The target was the Minimal CRISPR polymerase domain-containing protein from the Terrabacteria group.

Target sequence, possibly a single domain: MKKMYAFFDGDNIGSTIEILLTEGQIEKASNLSKNIQIALTEIEGFLKSKKGIEIIILGGDDILISYSSLEKEEALLEDVKSRFLKRTGNTMSCGVSENLSEAIWNLHLAKLYGKNMIKGIK

Starting nanobody, numbered sequentially along the chain: QVQLQESGGGLVQAGGSLRLSCAVSGITLSKAKMYWYRQAPGKQRELVAIIMRGQSLWYADSAKGRFTISRDNTKNTVYLQMDNLKPEDTAVYYCNAAYDGQFYWGQGTQVTVSS

Backbone model:
Amino acid sequence: MKKMYAFFDGDNIGSTIEILLTEGQIEKASNLSKNIQIALTEIEGFLKSKKGIEIIILGGDDILISYSSLEKEEALLEDVKSRFLKRTGNTMSCGVSENLSEAIWNLHLAKLYGKNMIKGIK
Amino acid sequence: QVQLQESGGGLVQAGGSLRLSCAVSGITLSKAKMYWYRQAPGKQRELVAIIMRGQSLWYADSAKGRFTISRDNTKNTVYLQMDNLKPEDTAVYYCNAAYDGQFYWGQGTQVTVSS
Repeated sequence: MKKMYAFFDGDNIGSTIEILLTEGQIEKASNLSKNIQIALTEIEGFLKSKKGIEIIILGGDDILISYSSLEKEEALLEDVKSRFLKRTGNTMSCGVSENLSEAIWNLHLAKLYGKNMIKGIK
Repeated sequence: QVQLQESGGGLVQAGGSLRLSCAVSGITLSKAKMYWYRQAPGKQRELVAIIMRGQSLWYADSAKGRFTISRDNTKNTVYLQMDNLKPEDTAVYYCNAAYDGQFYWGQGTQVTVSS
């Protein structure tokens, strides 16, 4: 039974906030920060409703989870991305592997390959 | 230009301690995810510890209880305190930063633990 890791990271969060602040849209930047917190709270509830998922990191625009066996793995991971997008207007990239170091590398590859994707699902 | 510079490695007897430093320039440390990896001769590089932008921490099983990752944002430096060192900890230790969609690596610092 193999332990899997999925590491999510929000796309363009820092640059989106920087653009809003540069344009004087302070309230929109604050609302984005608030919406990120709401998204993570909702995603936490969603993940906790599923058996066999351990939440290792949940904060900022980062999510790291582990699981040993997961029905409809890809659909669940895409659902996390969708919930984040719905609340924030920003996508997430995700890396998956049975090895955490490799999951981090796959996340990096997702960013390089255009973002808004999951790398490491077979 | 982003640069990561490790220091603090060396030769130490088993049971001893070392503190590794990773001085970071060209990025704001508080906005980066920071990692320590190590690579022993003939082995694959392995992740040792993570410190996230929000101070969340993770340690590999081989490091738990003995190693402590921390950072000082005023010095733009990440640390790895390594206690109760074992010969199995002998490796080149690398710091790694994930910032703004990019990975940055230091050149590494050698840690050698004699029995």

All structures and binding outcomes described here were computed predictions, and none was measured experimentally.

Round 1 introduced G101R in the binder's CDR3, and predicted affinity was far higher. The glycine had only grazed target H108 and K111, whereas the arginine lay against target K111 and L112. Elsewhere, binder Y37 gained contact with target S101, and binder D100 formed a salt bridge with target K115. These gains apparently outweighed the cost of placing a positive charge near that same lysine. The variant became the baseline.

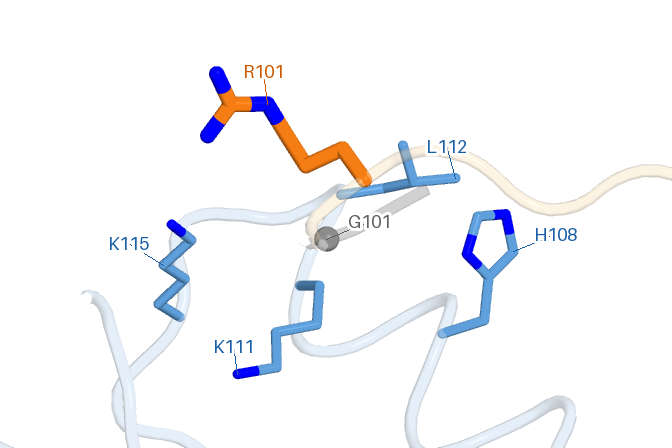
G101R beside target H108, K111, L112 and K115, with the old side chain in gray, the new one in orange and target residues in blue. Throughout, dashed lines are the polar contacts of just the one model drawn; the text counts only contacts that most of the models share.

In round 2, R101N weakened the modelled interaction. The shorter, neutral asparagine removed the like-charge pairing with target K115 but only brushed target H108, K111, L112 and K115. The contacts gained by binder Y37 and D100 also disappeared. Relieving repulsion seemed not to compensate for the lost packing, and arginine was retained.

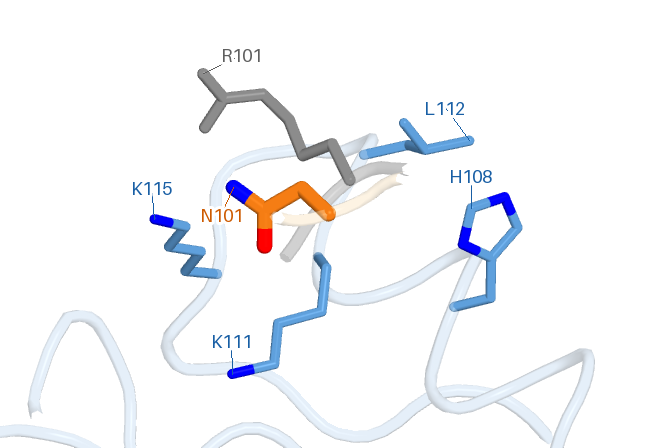
R101N with target H108, K111, L112 and K115.

Round 3 tested R101K, which was predicted to diminish binding greatly. Lysine preserved the charge, yet made only glancing contact where arginine had rested on target K111 and L112. Binder Y37 and D100 again lost their partners, and binder L47 separated from target I104. This suggested that arginine's broad, flat guanidinium group mattered more than positive charge alone. The baseline was unchanged.

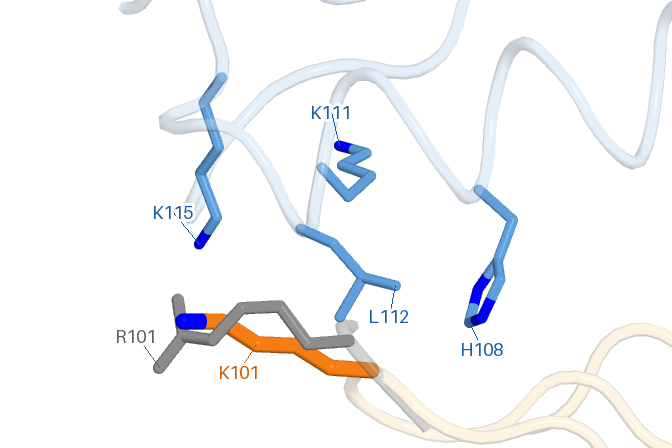
R101K with target H108, K111, L112 and K115.

With G54S in CDR2, the modelled interface improved in round 4. The glycine had made no consistent contact with the target, and the serine merely skimmed target loop residues G59 and G60, while binder M52 lost its contact with target D62. These contacts did not explain the gain, although replacing a flexible glycine may have steadied the binder loop. S54 joined R101 in the baseline.

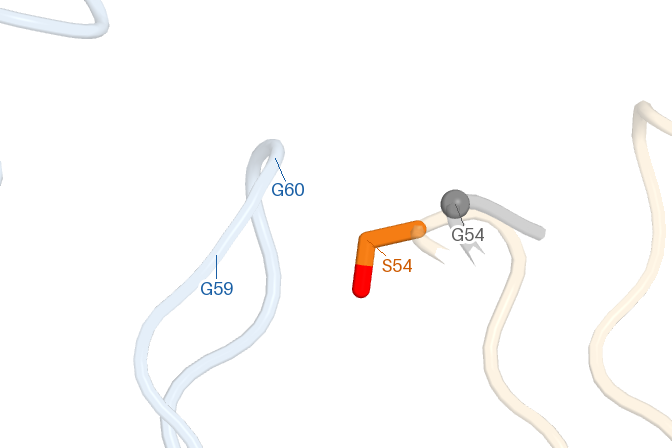
G54S near target G59 and G60.

Round 5 combined K33Y in CDR1 with R53N in CDR2, and predicted affinity was far lower. Binder K33 had formed salt bridges with target D9 and D62, and binder R53 with target D9, D61 and D62. With both charges removed, the nanobody could not be placed reliably on the target, so no new contacts could be assigned. Lost pairing with this acidic cluster was the likely cause, though the share of each substitution was unknown. Neither was kept.

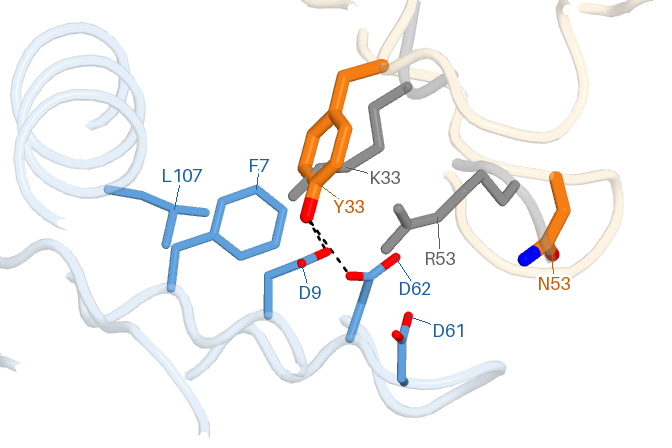
K33Y and R53N with target F7, D9, D61, D62 and L107.

In round 6, R53Y alone made the modelled interaction much weaker. A hydrogen bond from the tyrosine to target D61 replaced the arginine's salt bridges to the acidic cluster. Further away, binder L47, D100 and R101 lost contacts with target I104, K115 and K111, respectively. A neutral hydroxyl appeared to be a poor substitute for a cation among clustered carboxylates, and R53 stayed.

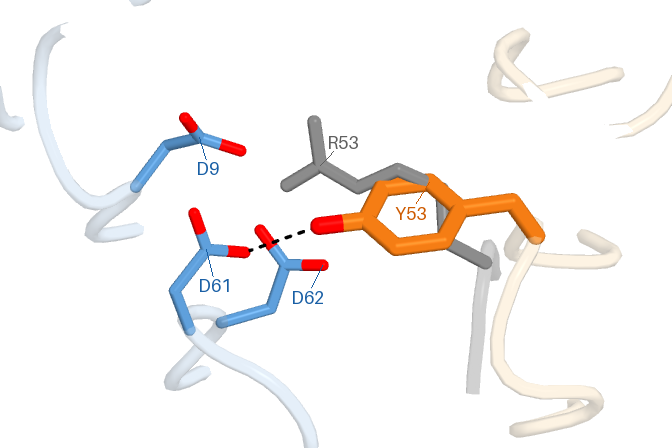
R53Y beside target D9, D61 and D62.

Round 7 placed F103E in CDR3, and the modelled interface deteriorated sharply. The phenylalanine had covered I104, W105 and H108 on a target helix, of which the glutamate reached only W105. Binder M52 regained contact with target D62. A plausible cost, beyond the reduced coverage, was that of stripping water from a carboxylate beside a largely nonpolar surface. The substitution was discarded.

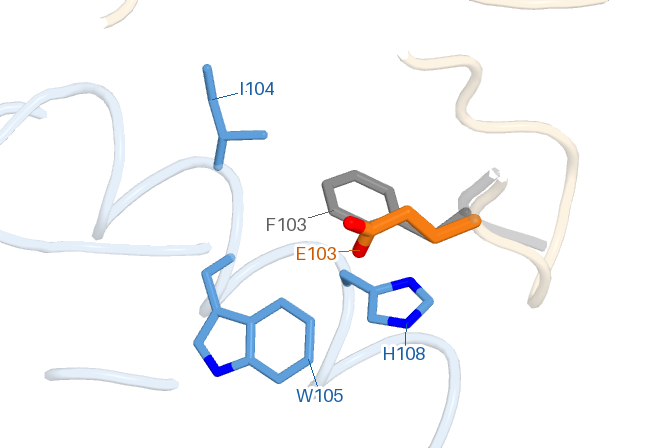
F103E against target I104, W105 and H108.

F103Y, in round 8, left predicted affinity about the same. The tyrosine ring lay on target I104, W105 and H108 as the phenylalanine had, and binder M52 again met target D62. The added hydroxyl seemed to be accommodated without benefit, so the baseline kept F103.

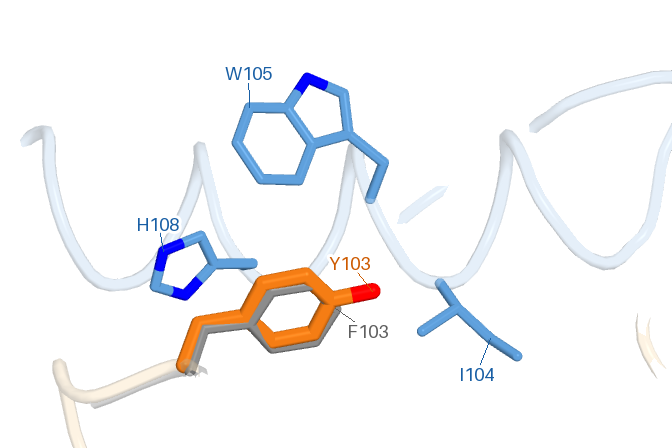
F103Y against target I104, W105 and H108.

Round 9 paired R101A with F103P, a combination predicted to diminish binding severely. In the baseline, binder R101 rested against target K111, L112 and K115. The alanine retained only K111 of these and added a backbone hydrogen bond to target H108. The proline touched target H108 but not I104 or W105. Binder D100 lost its salt bridge, while binder M52 regained target D62. Reduced packing or a proline-distorted CDR3 could have been responsible, but the two substitutions could not be separated. Both were dropped.

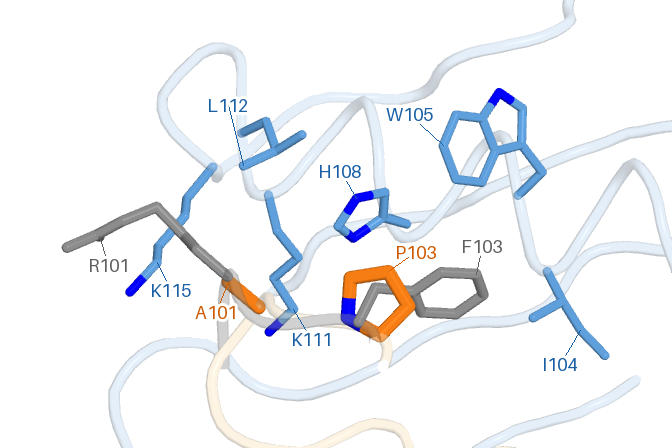
R101A and F103P with target I104, W105, H108, K111, L112 and K115.

Round 10 brought L29V in CDR1 together with M52L in CDR2, and the modelled interaction became stronger. Neither leucine nor valine at binder position 29 had a lasting contact with the target. At position 52, leucine preserved methionine's contacts with target strand residues F7 and I57 and also reached target D62. The branched side chain may have fitted this surface better, but an indirect effect of V29 could not be excluded. Both substitutions entered the baseline.

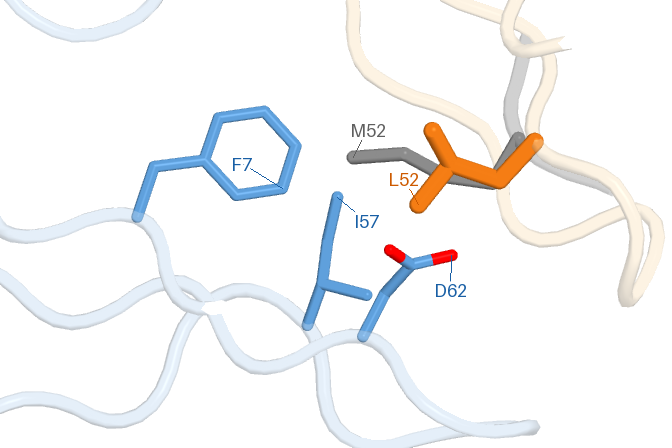
M52L with target F7, I57 and D62.

In round 11, F103T produced no appreciable change in predicted affinity. The threonine stayed on target H108 but gave up the ring's contacts with target I104 and W105. The contacts did not explain this tolerance, which implied that an aromatic ring was not essential here and that glutamate's charge had probably been its main liability. F103 remained in the baseline.

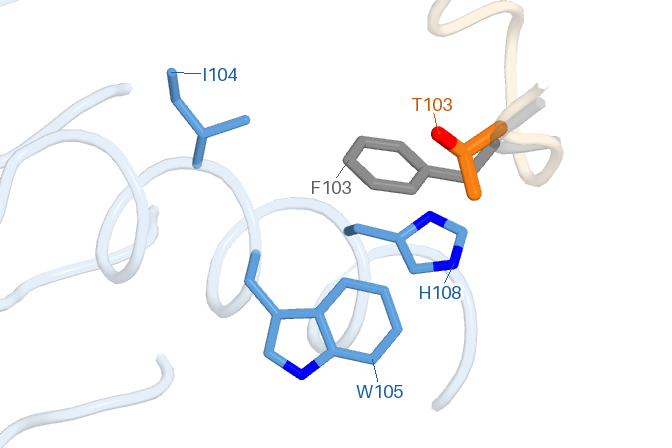
F103T against target I104, W105 and H108.

The modelled interface was likewise about as good after Y35F in CDR1, in round 12. Both rings sat against target I104, suggesting that the contact depended on the ring and owed little to the hydroxyl. Y35 was retained.

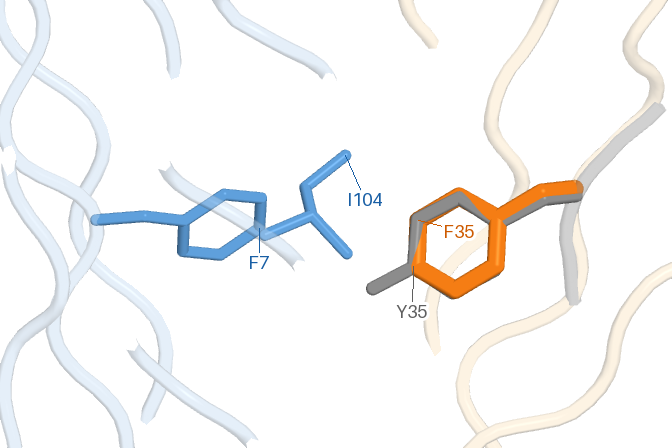
Y35F near target F7 and I104.

Round 13 tested L52E, and predicted affinity fell steeply. The leucine had nestled against target F7, I57 and D62, whereas the variant had no dependable binding arrangement. In the baseline geometry, glutamate would have faced hydrophobic side chains and a like-charged aspartate, probably incurring both desolvation and repulsion. L52 stayed.

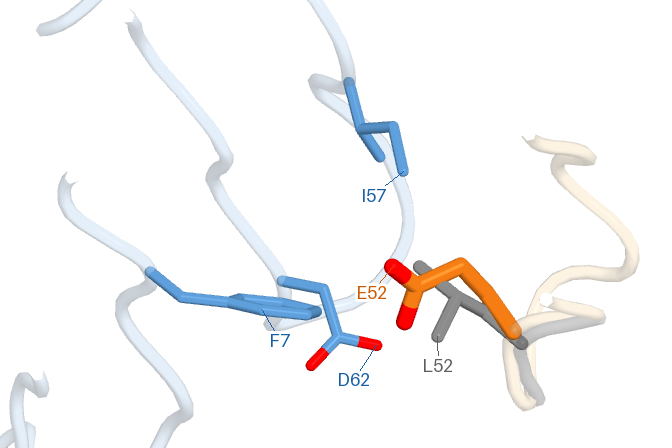
L52E laid onto the baseline pose, with target F7, I57 and D62.

W58M in CDR2 lowered predicted affinity in round 14. The tryptophan had leaned on target L100, and the methionine touched both that residue and target I56. The extra partner evidently did not make up for the change, perhaps because a thin, flexible chain offered less well-ordered surface than the rigid indole. The baseline kept W58.

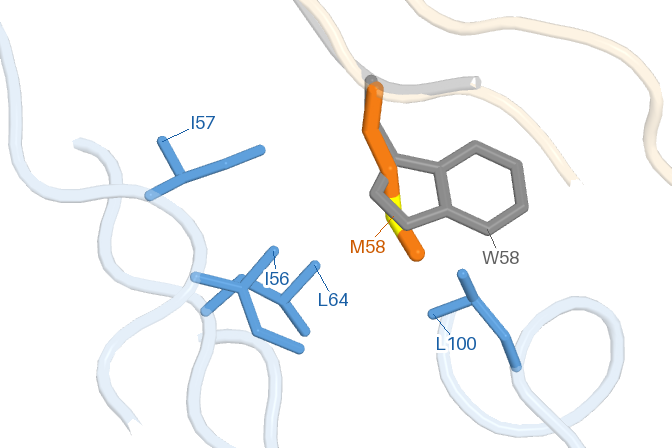
W58M with target I56, I57, L64 and L100.

In round 15, D100Y in CDR3 caused the modelled interface to deteriorate. The aspartate's salt bridge with target K115 gave way to tyrosine packing against target S15 and a hydrogen bond to target E18. The charge pair was apparently worth more, possibly because it also offset repulsion between target K115 and binder R101. D100 was retained.

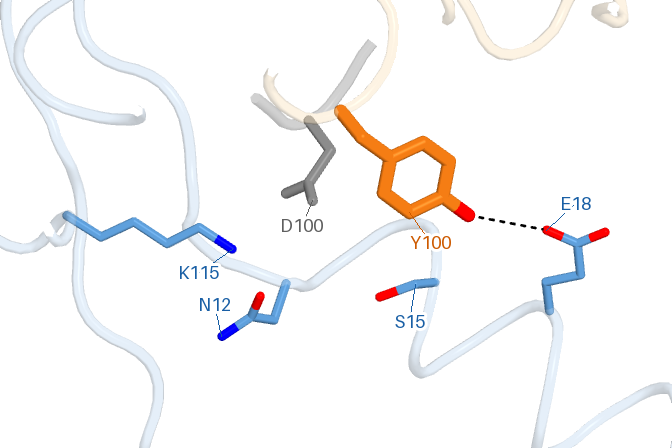
D100Y with target N12, S15, E18 and K115.

Round 16 combined I50V in CDR2 with F103V in CDR3, and the modelled interaction weakened. Binder I50 had lightly brushed target F7, L100 and I104, while V50 made no steady contact. Binder V103 held target H108 but lost I104 and W105. Binder L47 also left target I104, and binder S56 gained target I57. Because threonine had been tolerated at position 103 with the same reduced contact, loss of the ring alone was an insufficient explanation, and thinner overall packing around target I104 may have contributed. Neither substitution was carried forward.

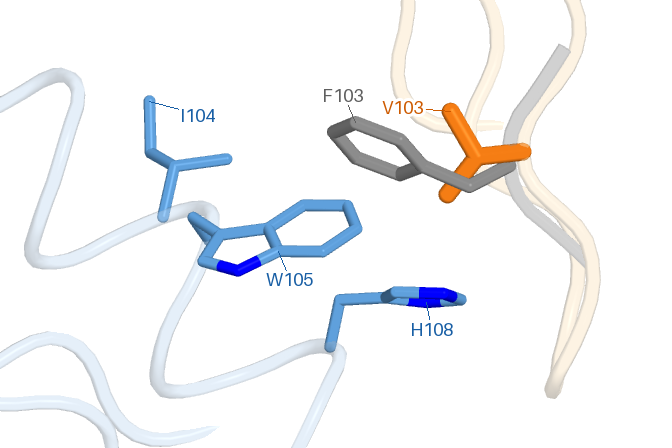
F103V against target I104, W105 and H108.

The best design was the baseline established in round 10, carrying L29V, M52L, G54S and G101R. Its predicted affinity was far higher than that of the starting nanobody, and its interface was modelled with confidence.

Final sequence: QVQLQESGGGLVQAGGSLRLSCAVSGITVSKAKMYWYRQAPGKQRELVAIILRSQSLWYADSAKGRFTISRDNTKNTVYLQMDNLKPEDTAVYYCNAAYDRQFYWGQGTQVTVSS

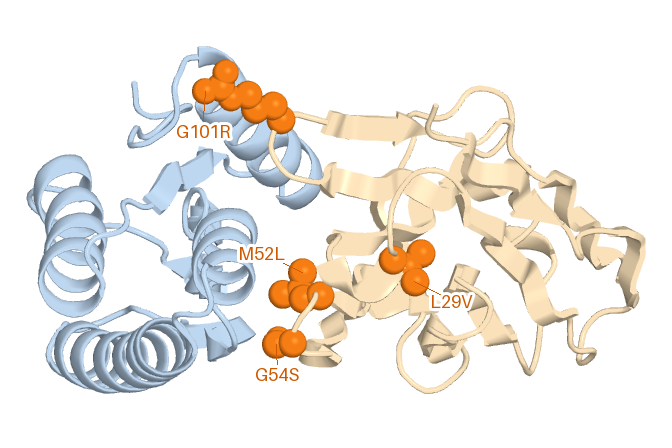
The final complex, with the target in pale blue, the binder in pale orange and the side chains changed by L29V, M52L, G54S and G101R as orange spheres.

Overall, the predictions favored positive side chains at binder positions 33 and 53, facing target D9, D61 and D62, beside a hydrophobic residue at position 52 over target F7 and I57. The preferred CDR2 held L52, introduced together with V29, as well as S54 and a large aromatic W58 on target L100. Along the target helix, binder Y35 and L47 covered target I104, with phenylalanine serving about equally at 35, and binder Y37 met target S101. In CDR3, the models favored arginine at 101 against target K111 and aspartate at 100 paired with target K115, while position 103 accepted phenylalanine, tyrosine or threonine. They argued against glutamate at binder positions 52 or 103, tyrosine in place of R53 or D100, methionine at 58, and asparagine or even lysine at 101.